# Designing a minibinder for the nucleoid-associated protein E6J18_13600

A methionine on a helix near the N-terminus lies at the heart of this site on the bacterial nucleoid-associated protein E6J18_13600. Further methionines, aliphatic side chains and glutamines surround it.

Target sequence: MKMLRQVQQMQDRMNKVQSELESETVEATAGGGAVRVVATGTQKLVSVTIDPAAASEVEMLQDMVVAAVNDAMEKSKQLAASKMQAVASGLGLPPGLV

Starting 73-residue binder: PRERLIRLLRDYASATGSEIVSTWLYRLADALERDGSTSVERAPIFGVALILVYGPPDRESRRAVERILGVLS

A model of the two together, with the target as the first chain:
Amino acid sequence: MKMLRQVQQMQDRMNKVQSELESETVEATAGGGAVRVVATGTQKLVSVTIDPAAASEVEMLQDMVVAAVNDAMEKSKQLAASKMQAVASGLGLPPGLV
Amino acid sequence: PRERLIRLLRDYASATGSEIVSTWLYRLADALERDGSTSVERAPIFGVALILVYGPPDRESRRAVERILGVLS
């Protein structure tokens, strides 16, 4: 009985984390701001903004988009890990779980 | 029971198609192995909740949940 309640409470906390990650965003830039990428905490791209001046240099633009997207994905992963570690800490599991 | 829990967690972590479940179940198993203070009673609660929230609602996931909870009984 106590264990089932603890599982349900933990499910509720994880569902809250998932909901937060779906709406929270991270941002990355490349080329001094020429490319700006916004992604959710669930690694879903929200927007890509490109300075028109950068659009005339296709090969350079492609590199900047790759860099900004990869950085945004990494920041998204870090946000998700941070929230899940907080859930684990609330159950008394050690900080090194992350 | 600790060694059995570690093996159950790693077995399912390797089999699941869910990246989140796999990542955190491996981390949980590693913590149980390296850190004797990691609770054999609390770790299954985190692991089961993770599978139920993020895992597919299939027979394999339900069996994993039953096996992991069985360590506590």

All structures and binding outcomes here are computational estimates, and none has been measured.

At the start, the binder's third helix surrounds that methionine, target Met14, with Phe46, Ala49, Leu50, Val53 and Tyr54, while its second helix meets the target's C-terminal region. Every mutation is in the binder and is made on the working design, the best one so far.

## 1. R42F, I45V, Y54V

Against the starting design, R42F, I45V and Y54V are predicted to give a far poorer binder. All lie in the third helix, where Arg42 met target Leu91, Ile45 met Gln6, Val7 and Leu91, and Tyr54 met Met14 and Met84. No reliable complex is modelled, but the smaller valines plausibly leave hydrophobic surface uncovered.

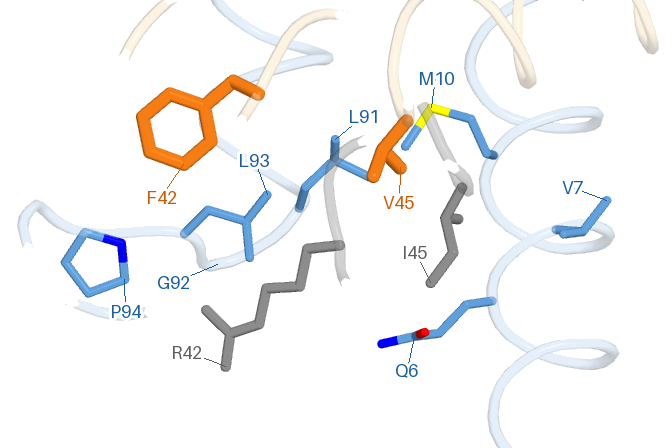
I45V and R42F, with old side chains gray, new ones orange, and target residues including Val7 and Leu91 blue. The close-ups each come from a single predicted structure, whose polar contacts are dashed; the description keeps to bonds found in a majority of the models.

## 2. T38I, A43E, L69M

With T38I, A43E and L69M, the binder is expected to underperform the working design by far. Loop residue Thr38 rested on target Pro94, Ala43 grazed target Leu93, and fourth-helix Leu69 touched target Met3. The new binder cannot be placed with confidence. A charge beside Leu93 is one possible cause.

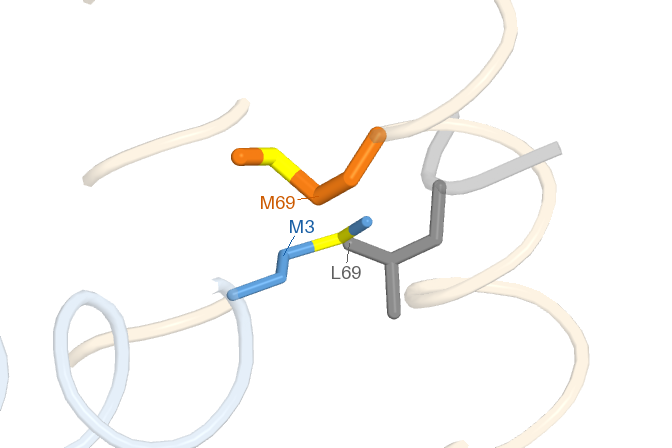
L69M beside target Met3.

## 3. S22R, T23R, L69M

Carrying S22R, T23R and L69M, the modelled complex appears about as stable as before. Second-helix positions 22 and 23 make no lasting target contact in either form. Met69 keeps target Met3 and adds Leu4, to no evident benefit, and the starting design stays.

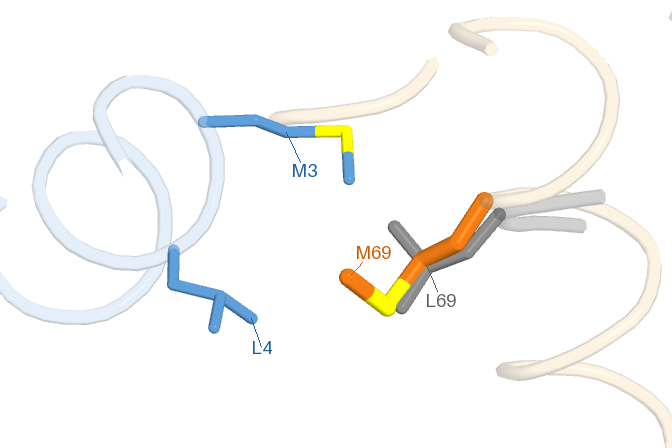
L69M with target Met3 and Leu4.

## 4. S18D, P44I, L69M

Predicted affinity after S18D, P44I and L69M stands above that of the working design. Ile44 reaches target Met3, which Pro44 did not, and may also suit the third helix better. Met69 stays on Met3, and loop residue Asp18 has no steady partner.

Binder Glu41 takes over from Leu72 at target Met3, Ile45 gains target Met10, and Tyr54 hydrogen-bonds to target Gln18. P44I is the likeliest contributor, though it is not isolated. All three mutations enter the working design.

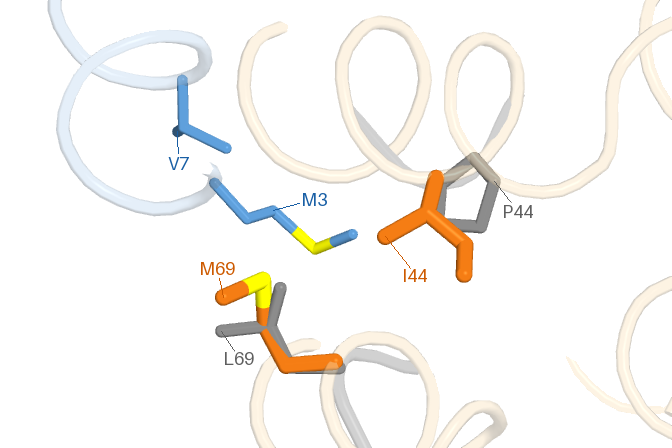
L69M and P44I near target Met3 and Val7.

## 5. E41L, L50M, V53I

E41L, L50M and V53I are predicted to leave a much poorer binder. Along the third helix, Glu41 touched target Met3, Leu50 bridged target Met14 and Met84, and Val53 met target Gln11, Met14 and Asn15. No dependable arrangement emerges, so the cause is unclear, although the fit around Met14 may be sensitive to shape.

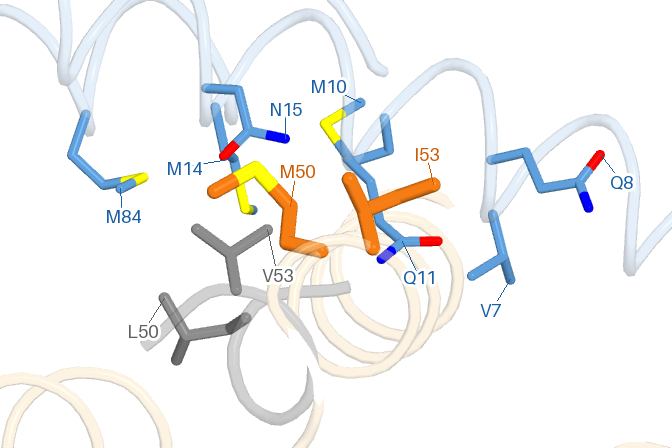
V53I and L50M overlaid on the earlier pose, near target Gln11, Met14 and Met84.

## 6. S14G, A49G, Y54F

The design with S14G, A49G and Y54F is computed to perform much like the working design. First-helix position 14 stays off the interface. Gly49 only brushes target Met10, Gln11 and Met14, where alanine sat snugly. Phe54 keeps target Met14 and Met84 and, lacking the hydroxyl, touches Gln18 without a hydrogen bond. This design is not adopted.

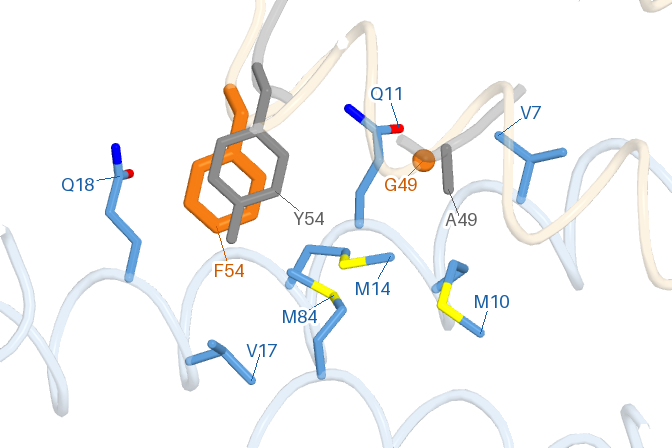
Y54F and A49G with target Met10, Met14, Gln18 and Met84.

## 7. W24E, A49G, Y54F

With W24E, A49G and Y54F, the predicted complex appears more stable than the working design's. Second-helix Trp24 spanned target Ala81, Met84, Gln85 and Leu97, whereas Glu24 keeps only Met84. Gly49 skims the surface, and Phe54 extends to target Val17 and Leu21. Binder Glu19, Ile20 and Arg42 gain target Lys77, Ala80 and Leu93 respectively, while Phe46 leaves Met84.

Design 6 shared A49G and Y54F, which points to W24E in this combination, unless S14G masked a gain there. Removing the bulky ring may let the second helix settle closer. All three mutations are carried forward.

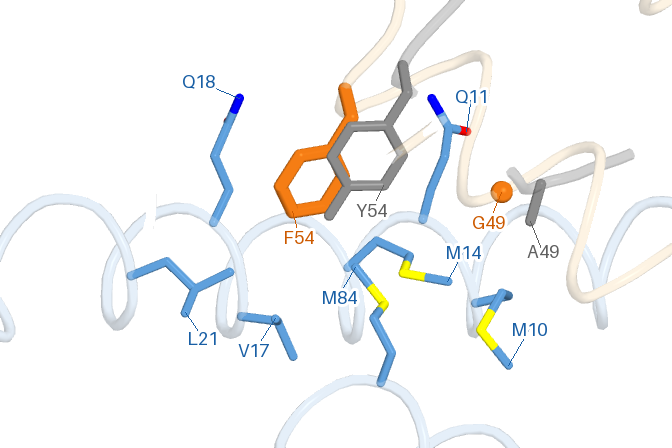
Y54F and A49G with target Met14, Val17, Leu21 and Met84.

## 8. R42P, L50H, F54Y

Computed affinity after R42P, L50H and F54Y falls far below that of the working design. Pro42 loses arginine's hydrogen bond to the backbone of target Leu91. His50 sets a polar ring against target Met14 and Met84, and Tyr54 gives up target Val17, Gln18 and Leu21. Any of these could contribute.

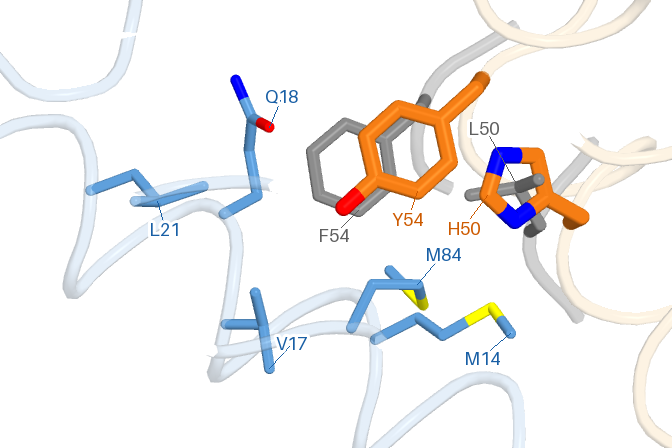
F54Y and L50H near target Met14, Gln18 and Met84.

## 9. E19K, L52R, M69P

Against the working design, E19K, L52R and M69P are predicted to make a far weaker binder. Glu19 formed a salt bridge with target Lys77, Leu52 lay on target Gln11, and Met69 covered target Met3 and Val7. With no trustworthy complex to inspect, repulsion between the lysines and a proline-disrupted fourth helix remain guesses.

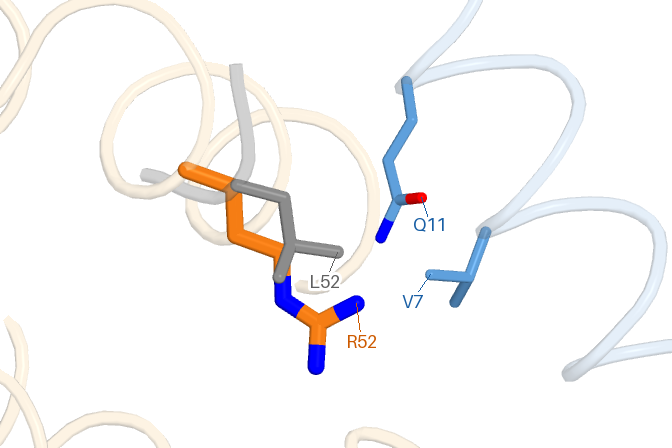
L52R beside target Val7 and Gln11.

## 10. D35S, I45Q, V48F

Given D35S, I45Q and V48F, the binder is expected to trail the working design badly. Loop residue Asp35 hardly reached target Pro94, but Ile45 nestled among target Gln6, Val7, Met10 and Leu91, and Val48 also met Val7. No convincing binding mode is found. Glutamine may be too polar for this patch, or phenylalanine too large.

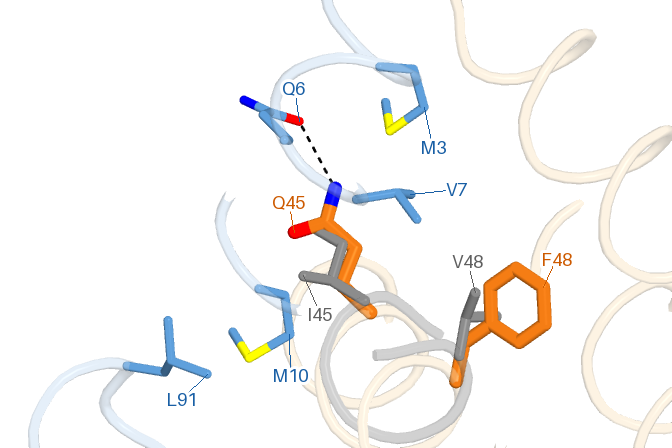
I45Q and V48F with target Val7, Met10 and Leu91.

## 11. E24R, T38I, I44Y

Carrying E24R, T38I and I44Y, the modelled complex looks far less stable. Residue 24 moves from target Met84 to Val98, while Ile38 and Tyr44 retain target Pro94 and Met3. Binder Glu19 and Ile20 no longer rest against target Lys77 and Ala80, suggesting that the second helix has shifted.

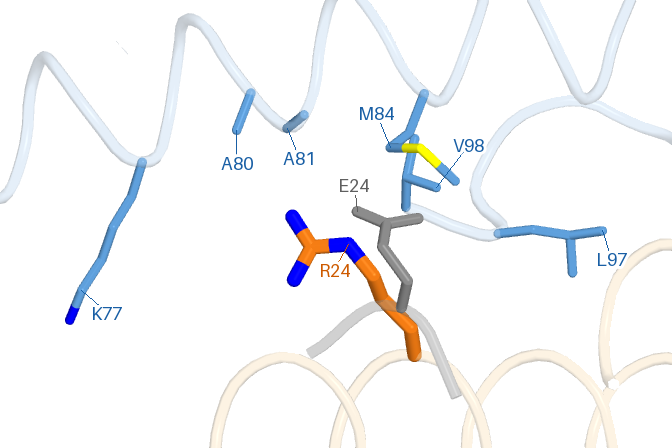
E24R with target Lys77, Met84 and Val98.

## 12. T38V, R42P, F54Y

After T38V, R42P and F54Y, predicted affinity lies far below the working design's. Val38 still meets target Pro94, but Pro42 loses target Leu91. Tyr54 hydrogen-bonds to target Gln18 while leaving Met14, Val17 and Leu21, and the second helix slips off target Lys77, Ala80 and Met84. The resemblance to design 8 casts suspicion on the shared R42P and F54Y.

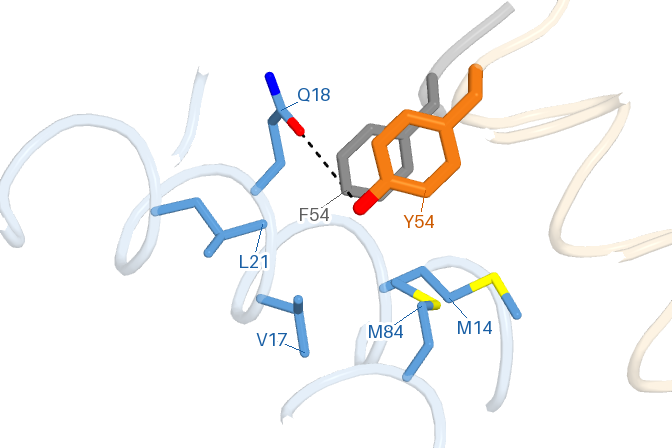
F54Y among target Met14, Val17, Gln18 and Leu21.

## 13. E19R, R42A, V53F

E19R, R42A and V53F are predicted to yield a much poorer binder. Arg19 forfeits the salt bridge to target Lys77, and Ala42 the hydrogen bond to target Leu91. Phe53 drops target Gln11, and its bulk may explain why neighbouring Phe54 loses target Val17 and Leu21.

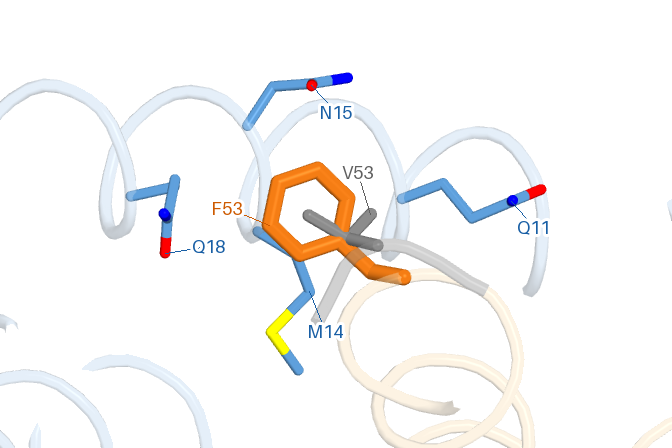
V53F with target Gln11, Met14, Asn15 and Gln18.

## 14. E24W, R42P, P56D

With E24W, R42P and P56D, the binder is computed to underperform the working design. Trp24 regains target Ala81 and Leu97, but Glu19 and Ile20 lose their hold on target Lys77 and Ala80. Pro42 again misses target Leu91, and loop position 56 remains uninvolved. The drop is smaller than in designs 8 and 12, perhaps because Phe54 is retained.

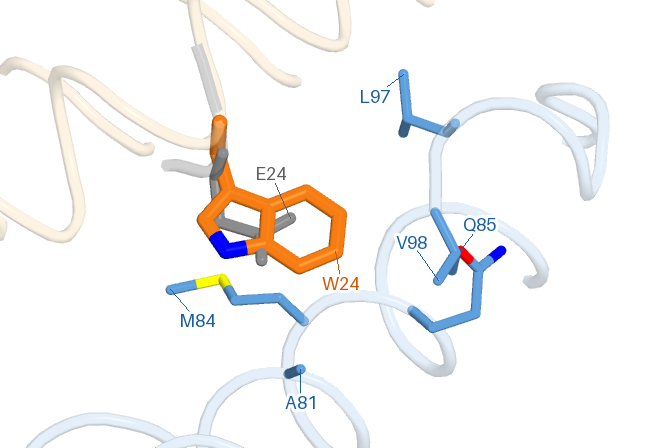
E24W near target Ala81, Met84 and Leu97.

## 15. D35P, R42E, F54Y

Bearing D35P, R42E and F54Y, the predicted complex appears far less stable than the working design's. Pro35 loses a glancing contact with target Pro94. Glu42 only skirts target Leu91 and Leu93, and its carboxylate cannot donate a hydrogen bond as arginine does. Tyr54 bonds to target Gln18 but again leaves Val17 and Leu21.

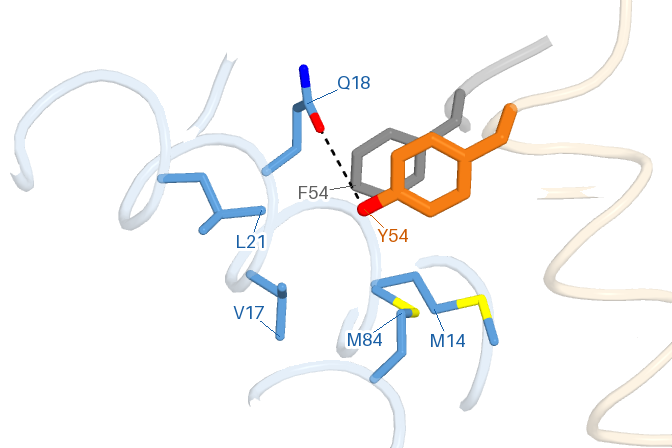
F54Y with target Val17, Gln18, Leu21 and Met84.

## 16. G49W, V53H, F54D

Expected affinity after G49W, V53H and F54D stands far below that of the working design. All three positions faced target Met14, and the partners now have no reliably modelled fit. Tryptophan probably crowds the space at glycine, while histidine and aspartate bring polarity and charge to a largely hydrophobic surface.

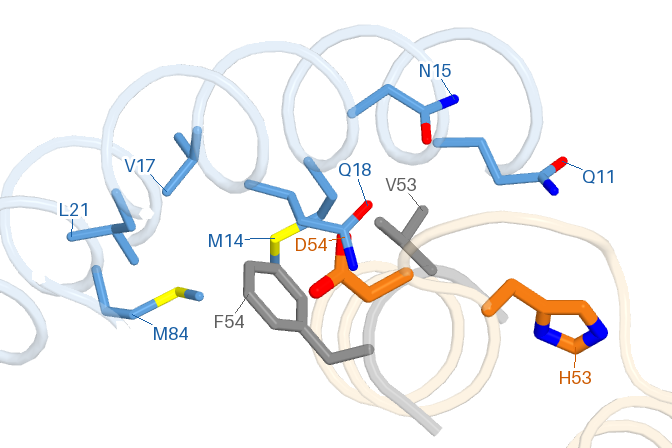
F54D and V53H overlaid on the earlier pose, near target Met14, Gln18 and Leu21.

## 17. E19Y, E24I, L50F

Against the working design, E19Y, E24I and L50F are predicted to leave a poorer binder. Ile24 keeps target Met84 and Phe50 keeps target Met14 and Met84, but Tyr19 scarcely reaches target Lys77. The lost salt bridge may matter, as may binder Ile20 leaving target Ala80 and Val53 losing its backbone hydrogen bond to target Gln18.

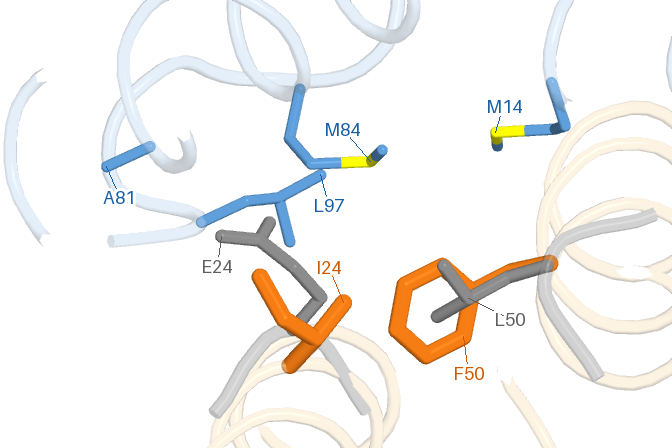
L50F and E24I with target Met14, Ala81, Met84 and Leu97.

## The resulting design

Design 7 is the best overall and is predicted to bind far better than the start, with a confidently modelled interface. It carries S18D, W24E, P44I, A49G, Y54F and L69M.

Final sequence: PRERLIRLLRDYASATGDEIVSTELYRLADALERDGSTSVERAIIFGVGLILVFGPPDRESRRAVERIMGVLS

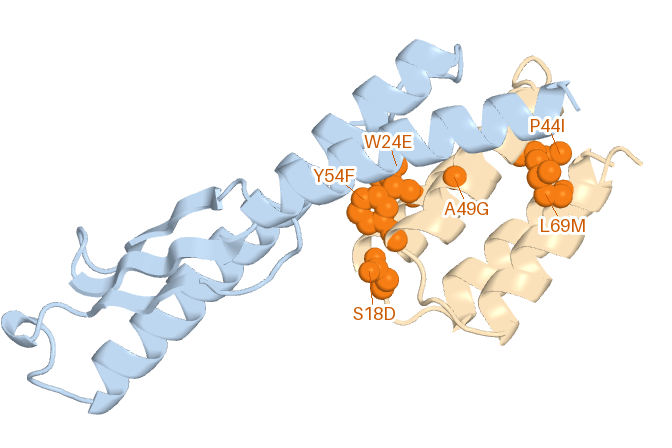
The whole final complex, with the target pale blue, the binder pale orange and side chains that differ from the start as orange spheres.

## What this target wants from a binder

Because mutations came in groups, preferences at single positions are inferences. The predictions favor a hydrophobic third helix, with Phe46, Leu50 and Val53 around target Met14, a small residue at 49, and Phe54 reaching target Val17 and Leu21. Aliphatic Ile45 and Val48 cover target Val7, while Ile44 and Met69 cover target Met3.

At the edges, they favor binder Arg42 bonding to the backbone of target Leu91, and Glu19 pairing with target Lys77. Glutamate at binder position 24 accompanies Ile20 reaching target Ala80, a contact missing from the designs with tryptophan, arginine or isoleucine there.

They disfavor designs that put polar side chains at binder positions 45 or 50, add aromatic bulk at 48, 49, 50 or 53, or replace Glu19, Arg42 or Phe54 in the final interface, even by a change as small as restoring Tyr54.